Engineer: The target is a sporulation protein from Bacillaceae: MSKDWKTVEILSHTRHDWLNRLQLIKGNIELDKIDRVKAIIDEIIIETQHESRLSNLNMPNFVETLLTANWRTLPLRIELEVVSLQHGCRDMDDFMASWIEDLFLVLKESVDDYDENVLAVSIDENKERKIRLSFDLQGTIKKETILRDFLIKPLNENMAAAVCKISSNETLFYIEIDYDDISD

The starting binder is: MSEEEEEFAEILEALAELMKILAEKFPDDGDEEDKKEARELLKILAEILREVRERAEKSEENQ

Predicted starting complex, target first:
């Protein structure tokens, strides 16, 4: 784990994020953009629900890495979506946390710092003990080979990662882990 | 009920849900610093609720 958060840091960042959310709502009310206020509030509620669902996984390091991602100095904003979850796999916790940390370093090196980059991360764990992380980068990759080299690095037989699409403003890729024969 | 009245009612319902989420996320039983920060967030939310209610009342007066 490349970043160890102290409890005080987590609490400070969490309060700051909520202050920003509330100030965004207040700002839109003050600008008389009432039609936008409902949409902003609904989006915040949905984001909070995804975060709460992730927190229930028996993969604490992986979850912490995702939930604290936007507190890092990355040239991109992380958005999280939970499609489906079961219990996770404790034995995969350190690997998944490390893989995500390494992905963030790779993206820091490979995206265009002058662009507004958003990485949507979709988490889908089915009942057959398979978890898929799907990544949708809305933005610009300057150093495509760095990302491709990362995704082809050796994986175990129960894992697969690949690039689905690279275009001028969108890059799609995933990692999938089948842990049916791994005991929790 | 007019469209505007429905919109304000929906906003007030969503704000009530946010207040519930904040109360669950920042319980008022931690140390003094945590209590102070939770109260600051709830104060801002209360100001937002007041502003929405005030605008809803002005909309009714202008009907």
């Amino acid at each position: 784990m490349s970043k160890d958060w102290k409890t005080v840091e987590i609490l400070s960042h969490t309060r700051h994020d909520w202050l920003n959310r509330l100030q965004l709502i207040k700002g839109n009310i003050e600008l008389d953009k009432i039609d936008r206020v409902k949409a902003i509030i609904d989006e915040i509620i949905i984001e909070t629900q995804h975060e709460s669902r992730l927190s229930n996984l028996n993969m604490p390091n992986f979850v912490e890495t995702l939930l604290t991602a936007n507190w890092r100095t990355l040239p991109l904003r992380i958005e999280l979506e939970v499609v489906s979850l079961q219990h996770g796999c404790r034995d995969m916790d350190d690997f998944m946390a490390s893989w995500i940390e390494d992905l963030f370093l790779v993206l820091k090196e490979s995206v265009d710092d002058y662009d507004e980059n958003v990485l949507a991360v979709s988490i889908d764990e089915n009942k057959e003990r398979k978890i898929r992380l799907s990544f949708d980068l809305q933005g610009t990759i300057k150093k495509e080979t760095i990302l491709r080299d990362f995704l082809i690095k050796p994986l175990n037989e129960n894992m697969a990662a690949a690039v689905c699409k690279i275009s001028s403003n969108e890059t799609l890729f995933y990692i999938e882990i089948d842990y049916d024969d791994i005991s929790d | 009920m007019s469209e505007e009245e429905e919109e304000f009612a929906e906003i007030l319902e969503a704000l009530a849900e946010l207040m519930k989420i904040l109360a669950e996320k920042f319980p008022d039983d931690g140390d003094e610093e945590d209590k102070k920060e939770a109260r600051e967030l709830l104060k801002i939310l209360a100001e937002i609720l007041r502003e929405v209610r005030e605008r809803a009342e002005k909309s009714e007066e202008n009907q």

Analyst: All structures and outcomes here are computed predictions about the interface, not measurements.

Engineer: Does E17→I/D31→Q/K35→V weaken or strengthen the binder's predicted grip?

Analyst: It weakens it greatly, so the starting design remains the reference. Binder E17 rests against target I45, while D31 and K35 make no lasting contact. The mutant has no reliable pose, leaving the cause unclear.

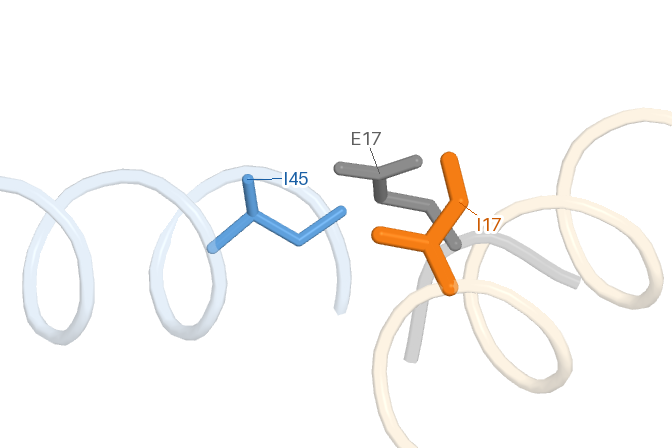
E17→I overlaid on the reference pose near target I45, with old side chains gray, new ones orange and target residues blue. Each close-up shows one of several predicted models, with close polar atoms joined by dashes; only those that persist from model to model count as bonds in the text.

Engineer: Does F26→E/E37→Y retain, exceed or fall short of the reference's binding?

Analyst: It falls far short, with no dependable predicted placement. Binder F26 lies against target T14, R15 and W18, and E37 forms a salt bridge with R15. Losing both the aromatic ring and that charge pair plausibly undoes this patch.

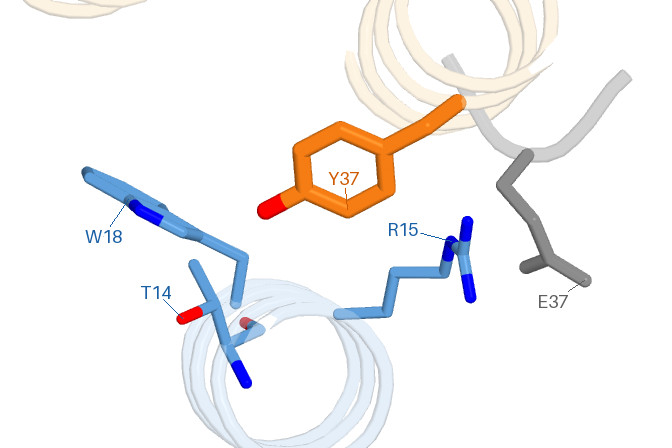
E37→Y beside target T14, R15 and W18.

Engineer: Is binding lost with E4→K/A14→G/K35→V?

Analyst: No, a large gain is predicted, and this becomes the reference. Binder A14 touches target K38 and I41, whereas glycine only grazes I41 and I45. Positions 4 and 35 stay off the target, but binder V52 now meets target I29. The helices may settle differently, though no single edit can take credit.

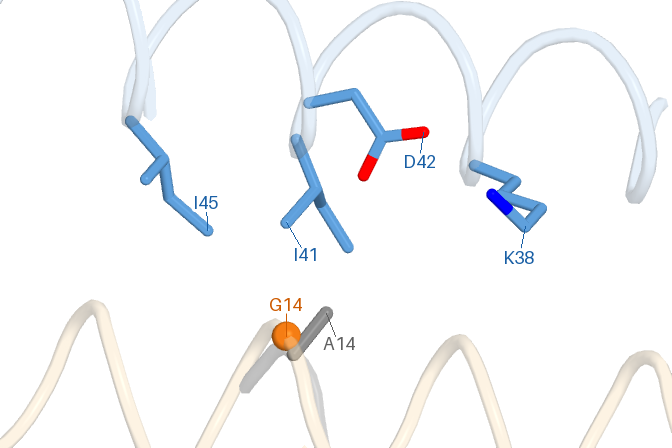
A14→G near target K38, I41, D42 and I45.

Engineer: Consider I44→F/E51→W. Does it raise, lower or preserve binding?

Analyst: It lowers predicted binding sharply, and the pose becomes uncertain. In the binder's second helix, I44 contacts target L22 and E51 contacts target I29. Two bulky rings may not fit there.

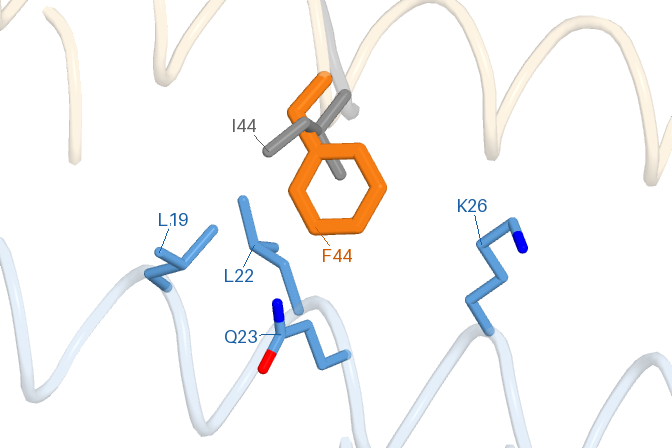
I44→F among target L19, L22, Q23 and K26.

Engineer: True or false: L18→Y/I48→L/V52→G would boost affinity.

Analyst: False; predicted affinity plunges, with no convincing pose. Binder L18 nestles among target W18, I41, I44 and I45; binder I48 meets L22, I25 and K26; V52 covers I29. Adding a polar ring, shifting a branch and removing a side chain could each disturb this largely hydrophobic fit.

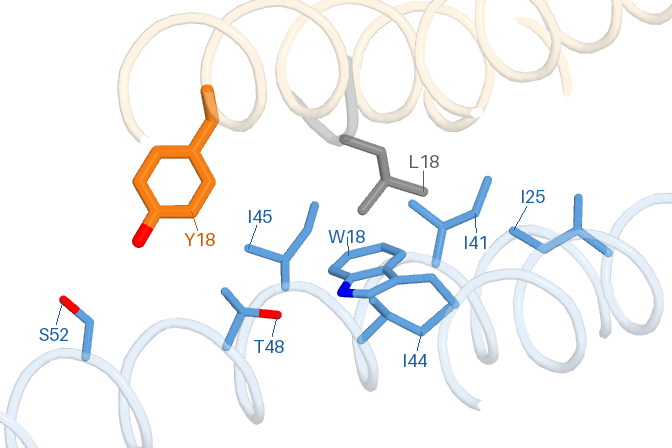
L18→Y overlaid on the reference pose near target W18, I41, I44 and I45.

Engineer: Verdict on E6→R/E7→L/L45→A?

Analyst: Strongly detrimental, as modelled. Binder E7 only brushes target I34 and D35, while leucine presses against both and K38. A45 still reaches target L22, and position 6 stays clear. These contacts don't explain the decline.

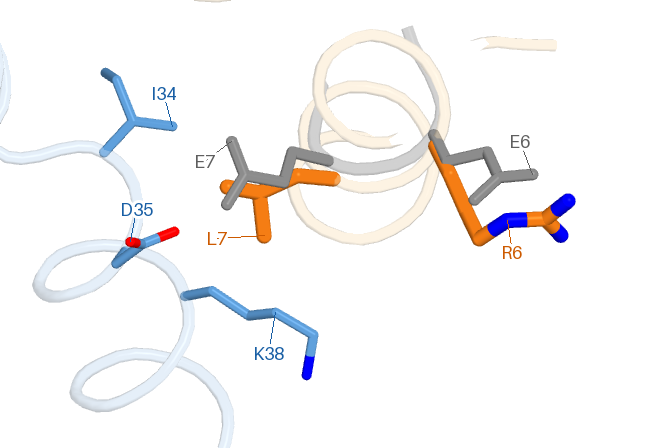
E7→L and E6→R near target I34, D35 and K38.

Engineer: Does E17→I/L49→Q weaken or strengthen the grip?

Analyst: It strengthens the predicted grip, and both edits enter the reference. Binder I17 keeps glutamate's contact with target I45, and a hydrophobic partner plausibly suits that isoleucine better. Position 49 stays off the target, while binder L41 gains target R15 and binder L45 gains target L22. Neither edit is isolated, but the first mutant's failure evidently doesn't rule out I17.

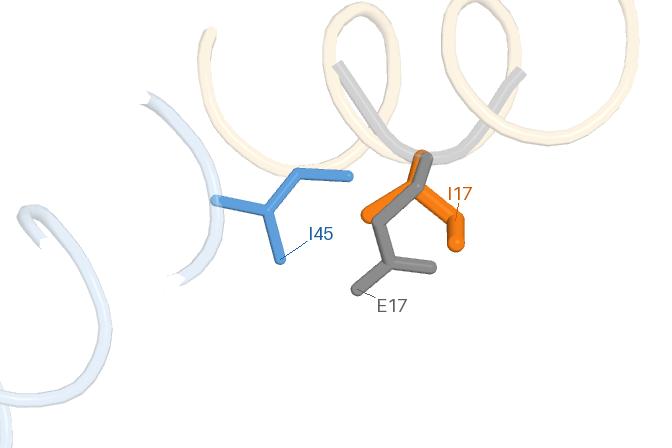
E17→I beside target I45.

Engineer: Does E7→L/F8→L/R39→K retain, exceed or fall short of the reference's binding?

Analyst: It roughly retains it in the prediction, so the reference stands. Binder positions 7 and 8 both keep target I34, L7 adds D35 and K38, and position 39 stays clear. The wider contact brings no net benefit here.

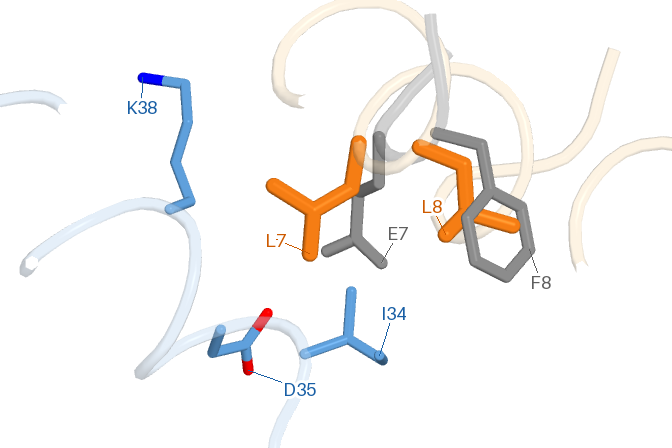
E7→L and F8→L near target I34, D35 and K38.

Engineer: Is binding lost with L15→G/L18→F/D34→E?

Analyst: Yes, predicted binding declines steeply, without a settled pose. Binder L15 and L18 share target I41, with L18 also against W18 and I44; D34 merely skims target L11 and R15. Glycine may leave a cavity and loosen the first helix, while phenylalanine may crowd its site.

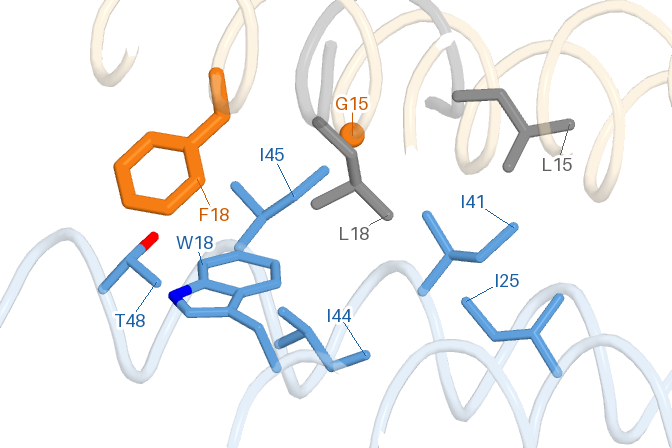
L18→F and L15→G overlaid on the reference pose near target W18, I41 and I44.

Engineer: What does E7→L/D34→I/E37→D do to binding?

Analyst: It lowers it heavily in the model, leaving no trustworthy pose. Binder E7 touches target I34, but leucine there was tolerated earlier. Suspicion falls near target R15, where isoleucine removes D34's charge and the shorter aspartate may miss E37's salt bridge.

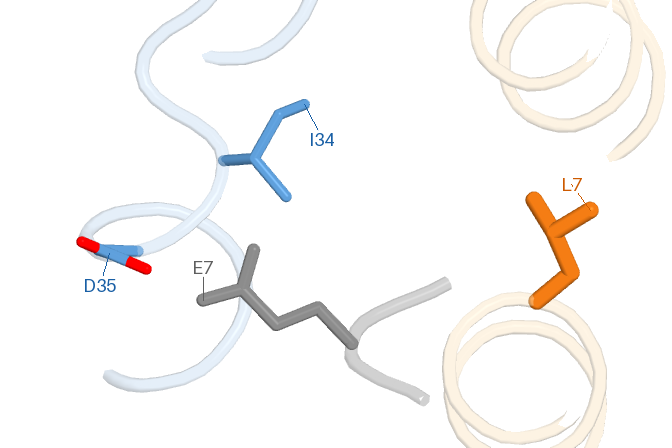
E7→L overlaid on the reference pose near target I34 and D35.

Engineer: True or false: E7→L/D31→Q would boost affinity.

Analyst: False; predicted affinity drops far, and placement is uncertain. Binder E7 contacts target I34, while D31 sits in the loop without a steady partner. Both mutants carrying Q31 fare badly, so aspartate may support the loop's shape, though contacts can't establish that.

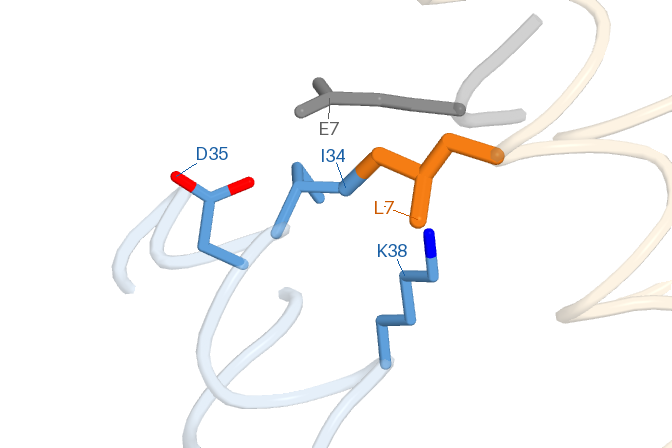
E7→L beside target I34, D35 and K38.

Engineer: Verdict on E5→S/I48→R?

Analyst: Predicted to be severely detrimental, with no reliable pose. Binder E5 is off the interface, but I48 sits against target L22, I25 and K26. Arginine would put positive charge among hydrophobic residues and beside a lysine, making it the likelier cause.

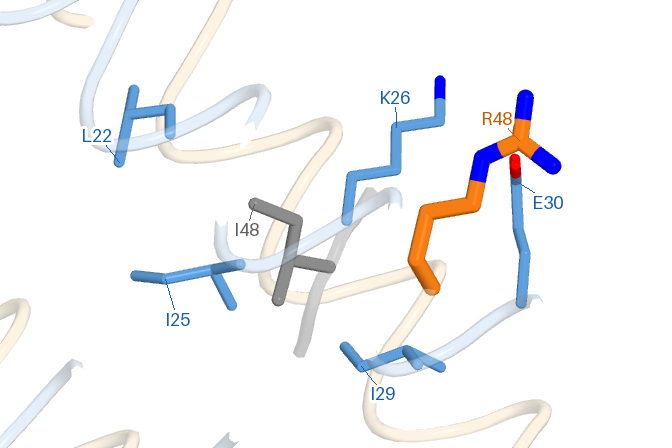
I48→R overlaid on the reference pose near target L22, I25 and K26.

Engineer: Does E10→Y/E37→Q/I48→W weaken or strengthen the grip?

Analyst: It weakens the modelled grip drastically, and no clear pose emerges. Binder E10 and E37 lose the charges that pair with target K38 and R15, respectively. Tryptophan may also be too large for I48's place against target L22 and I25.

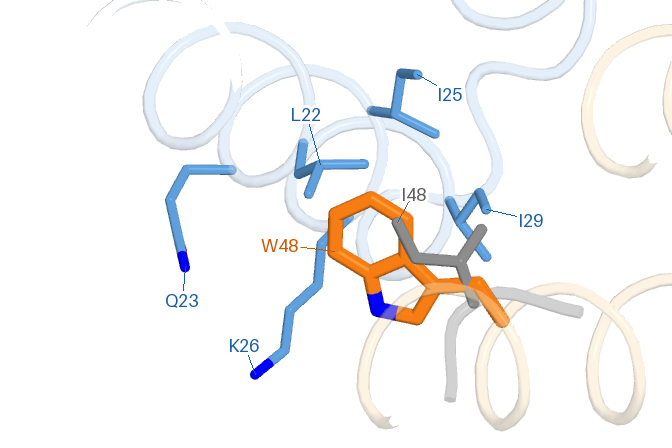
I48→W near target L22, I25, K26 and I29.

Engineer: Does L22→M/F26→H/E51→N retain, exceed or fall short of the reference's binding?

Analyst: It falls far short in the prediction, without a dependable pose. Binder L22 and F26 both lean on target W18, and E51 on I29. Histidine, like glutamate earlier, is more polar than F26 and may cover that surface poorly, though the companion edits could matter too.

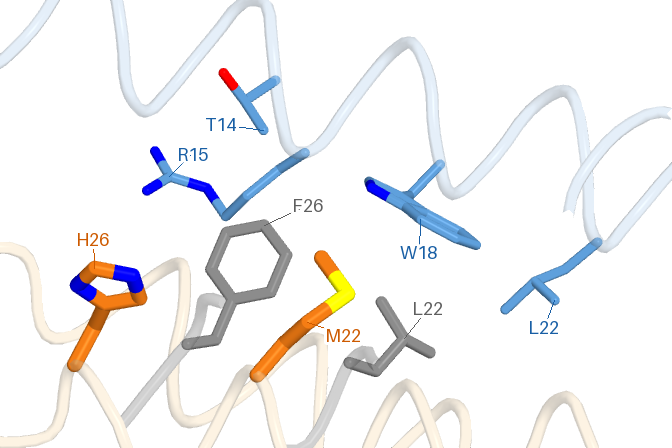
F26→H and L22→M overlaid on the reference pose near target T14, R15, W18 and L22.

Engineer: Is binding lost with L41→M/R55→D?

Analyst: Yes, predicted binding falls markedly. At binder position 41, methionine keeps target R15 and L19 but trades W18 for L22. Binder R55 rests on target I29, hydrogen-bonds to its backbone and pairs with D32; aspartate loses all this and faces D32 with a like charge. Binder I48 picks up I29, but E51 leaves it and approaches target E30, and binder L45 loses target L22. Charge repulsion probably contributes.

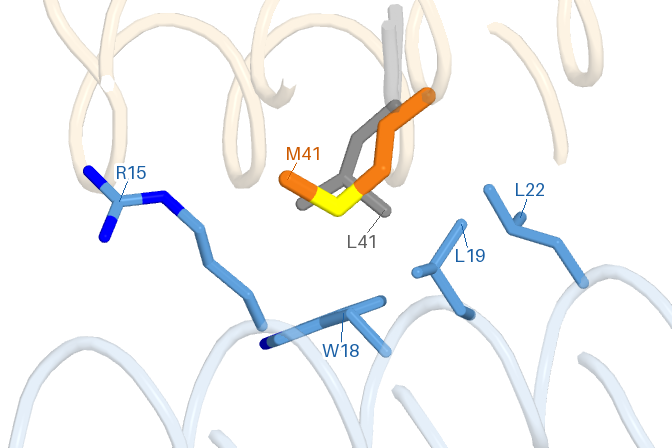
L41→M among target R15, W18, L19 and L22.

Engineer: Which design comes out best?

Analyst: The one carrying E4→K/A14→G/E17→I/K35→V/L49→Q, predicted to bind far better than the start, with a confidently modelled interface: MSEKEEEFAEILEGLAILMKILAEKFPDDGDEEDVKEARELLKILAEIQREVRERAEKSEENQ

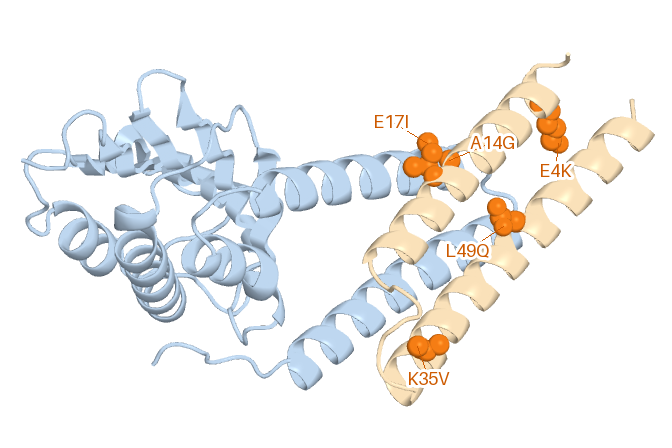
The final complex, with the target pale blue, the binder pale orange and changed side chains as orange spheres.

Engineer: What does this target want from a binder?

Analyst: The predictions favor an aliphatic face across both helices. Binder I11, L15, I17, L18, I21 and L22 cover target W18 and the stretch from I34 to T48. Binder L41, I44, L45, I48 and V52 follow target L19, L22, I25 and I29, while the loop's aromatic F26 covers T14, R15 and W18.

Around that face, they favor complementary charges: binder E10, E37, E47 and R55 opposite target K38, R15, K26 and D32, respectively. Binder positions 7 and 8 tolerate leucine together, and glycine is accommodated at 14.

They disfavor rings at binder positions 18, 44 and 48, polar replacements for F26, positive charge at 48, negative charge at 55, and replacing E37 or D31. Since every mutant combines edits, each of these preferences remains an inference.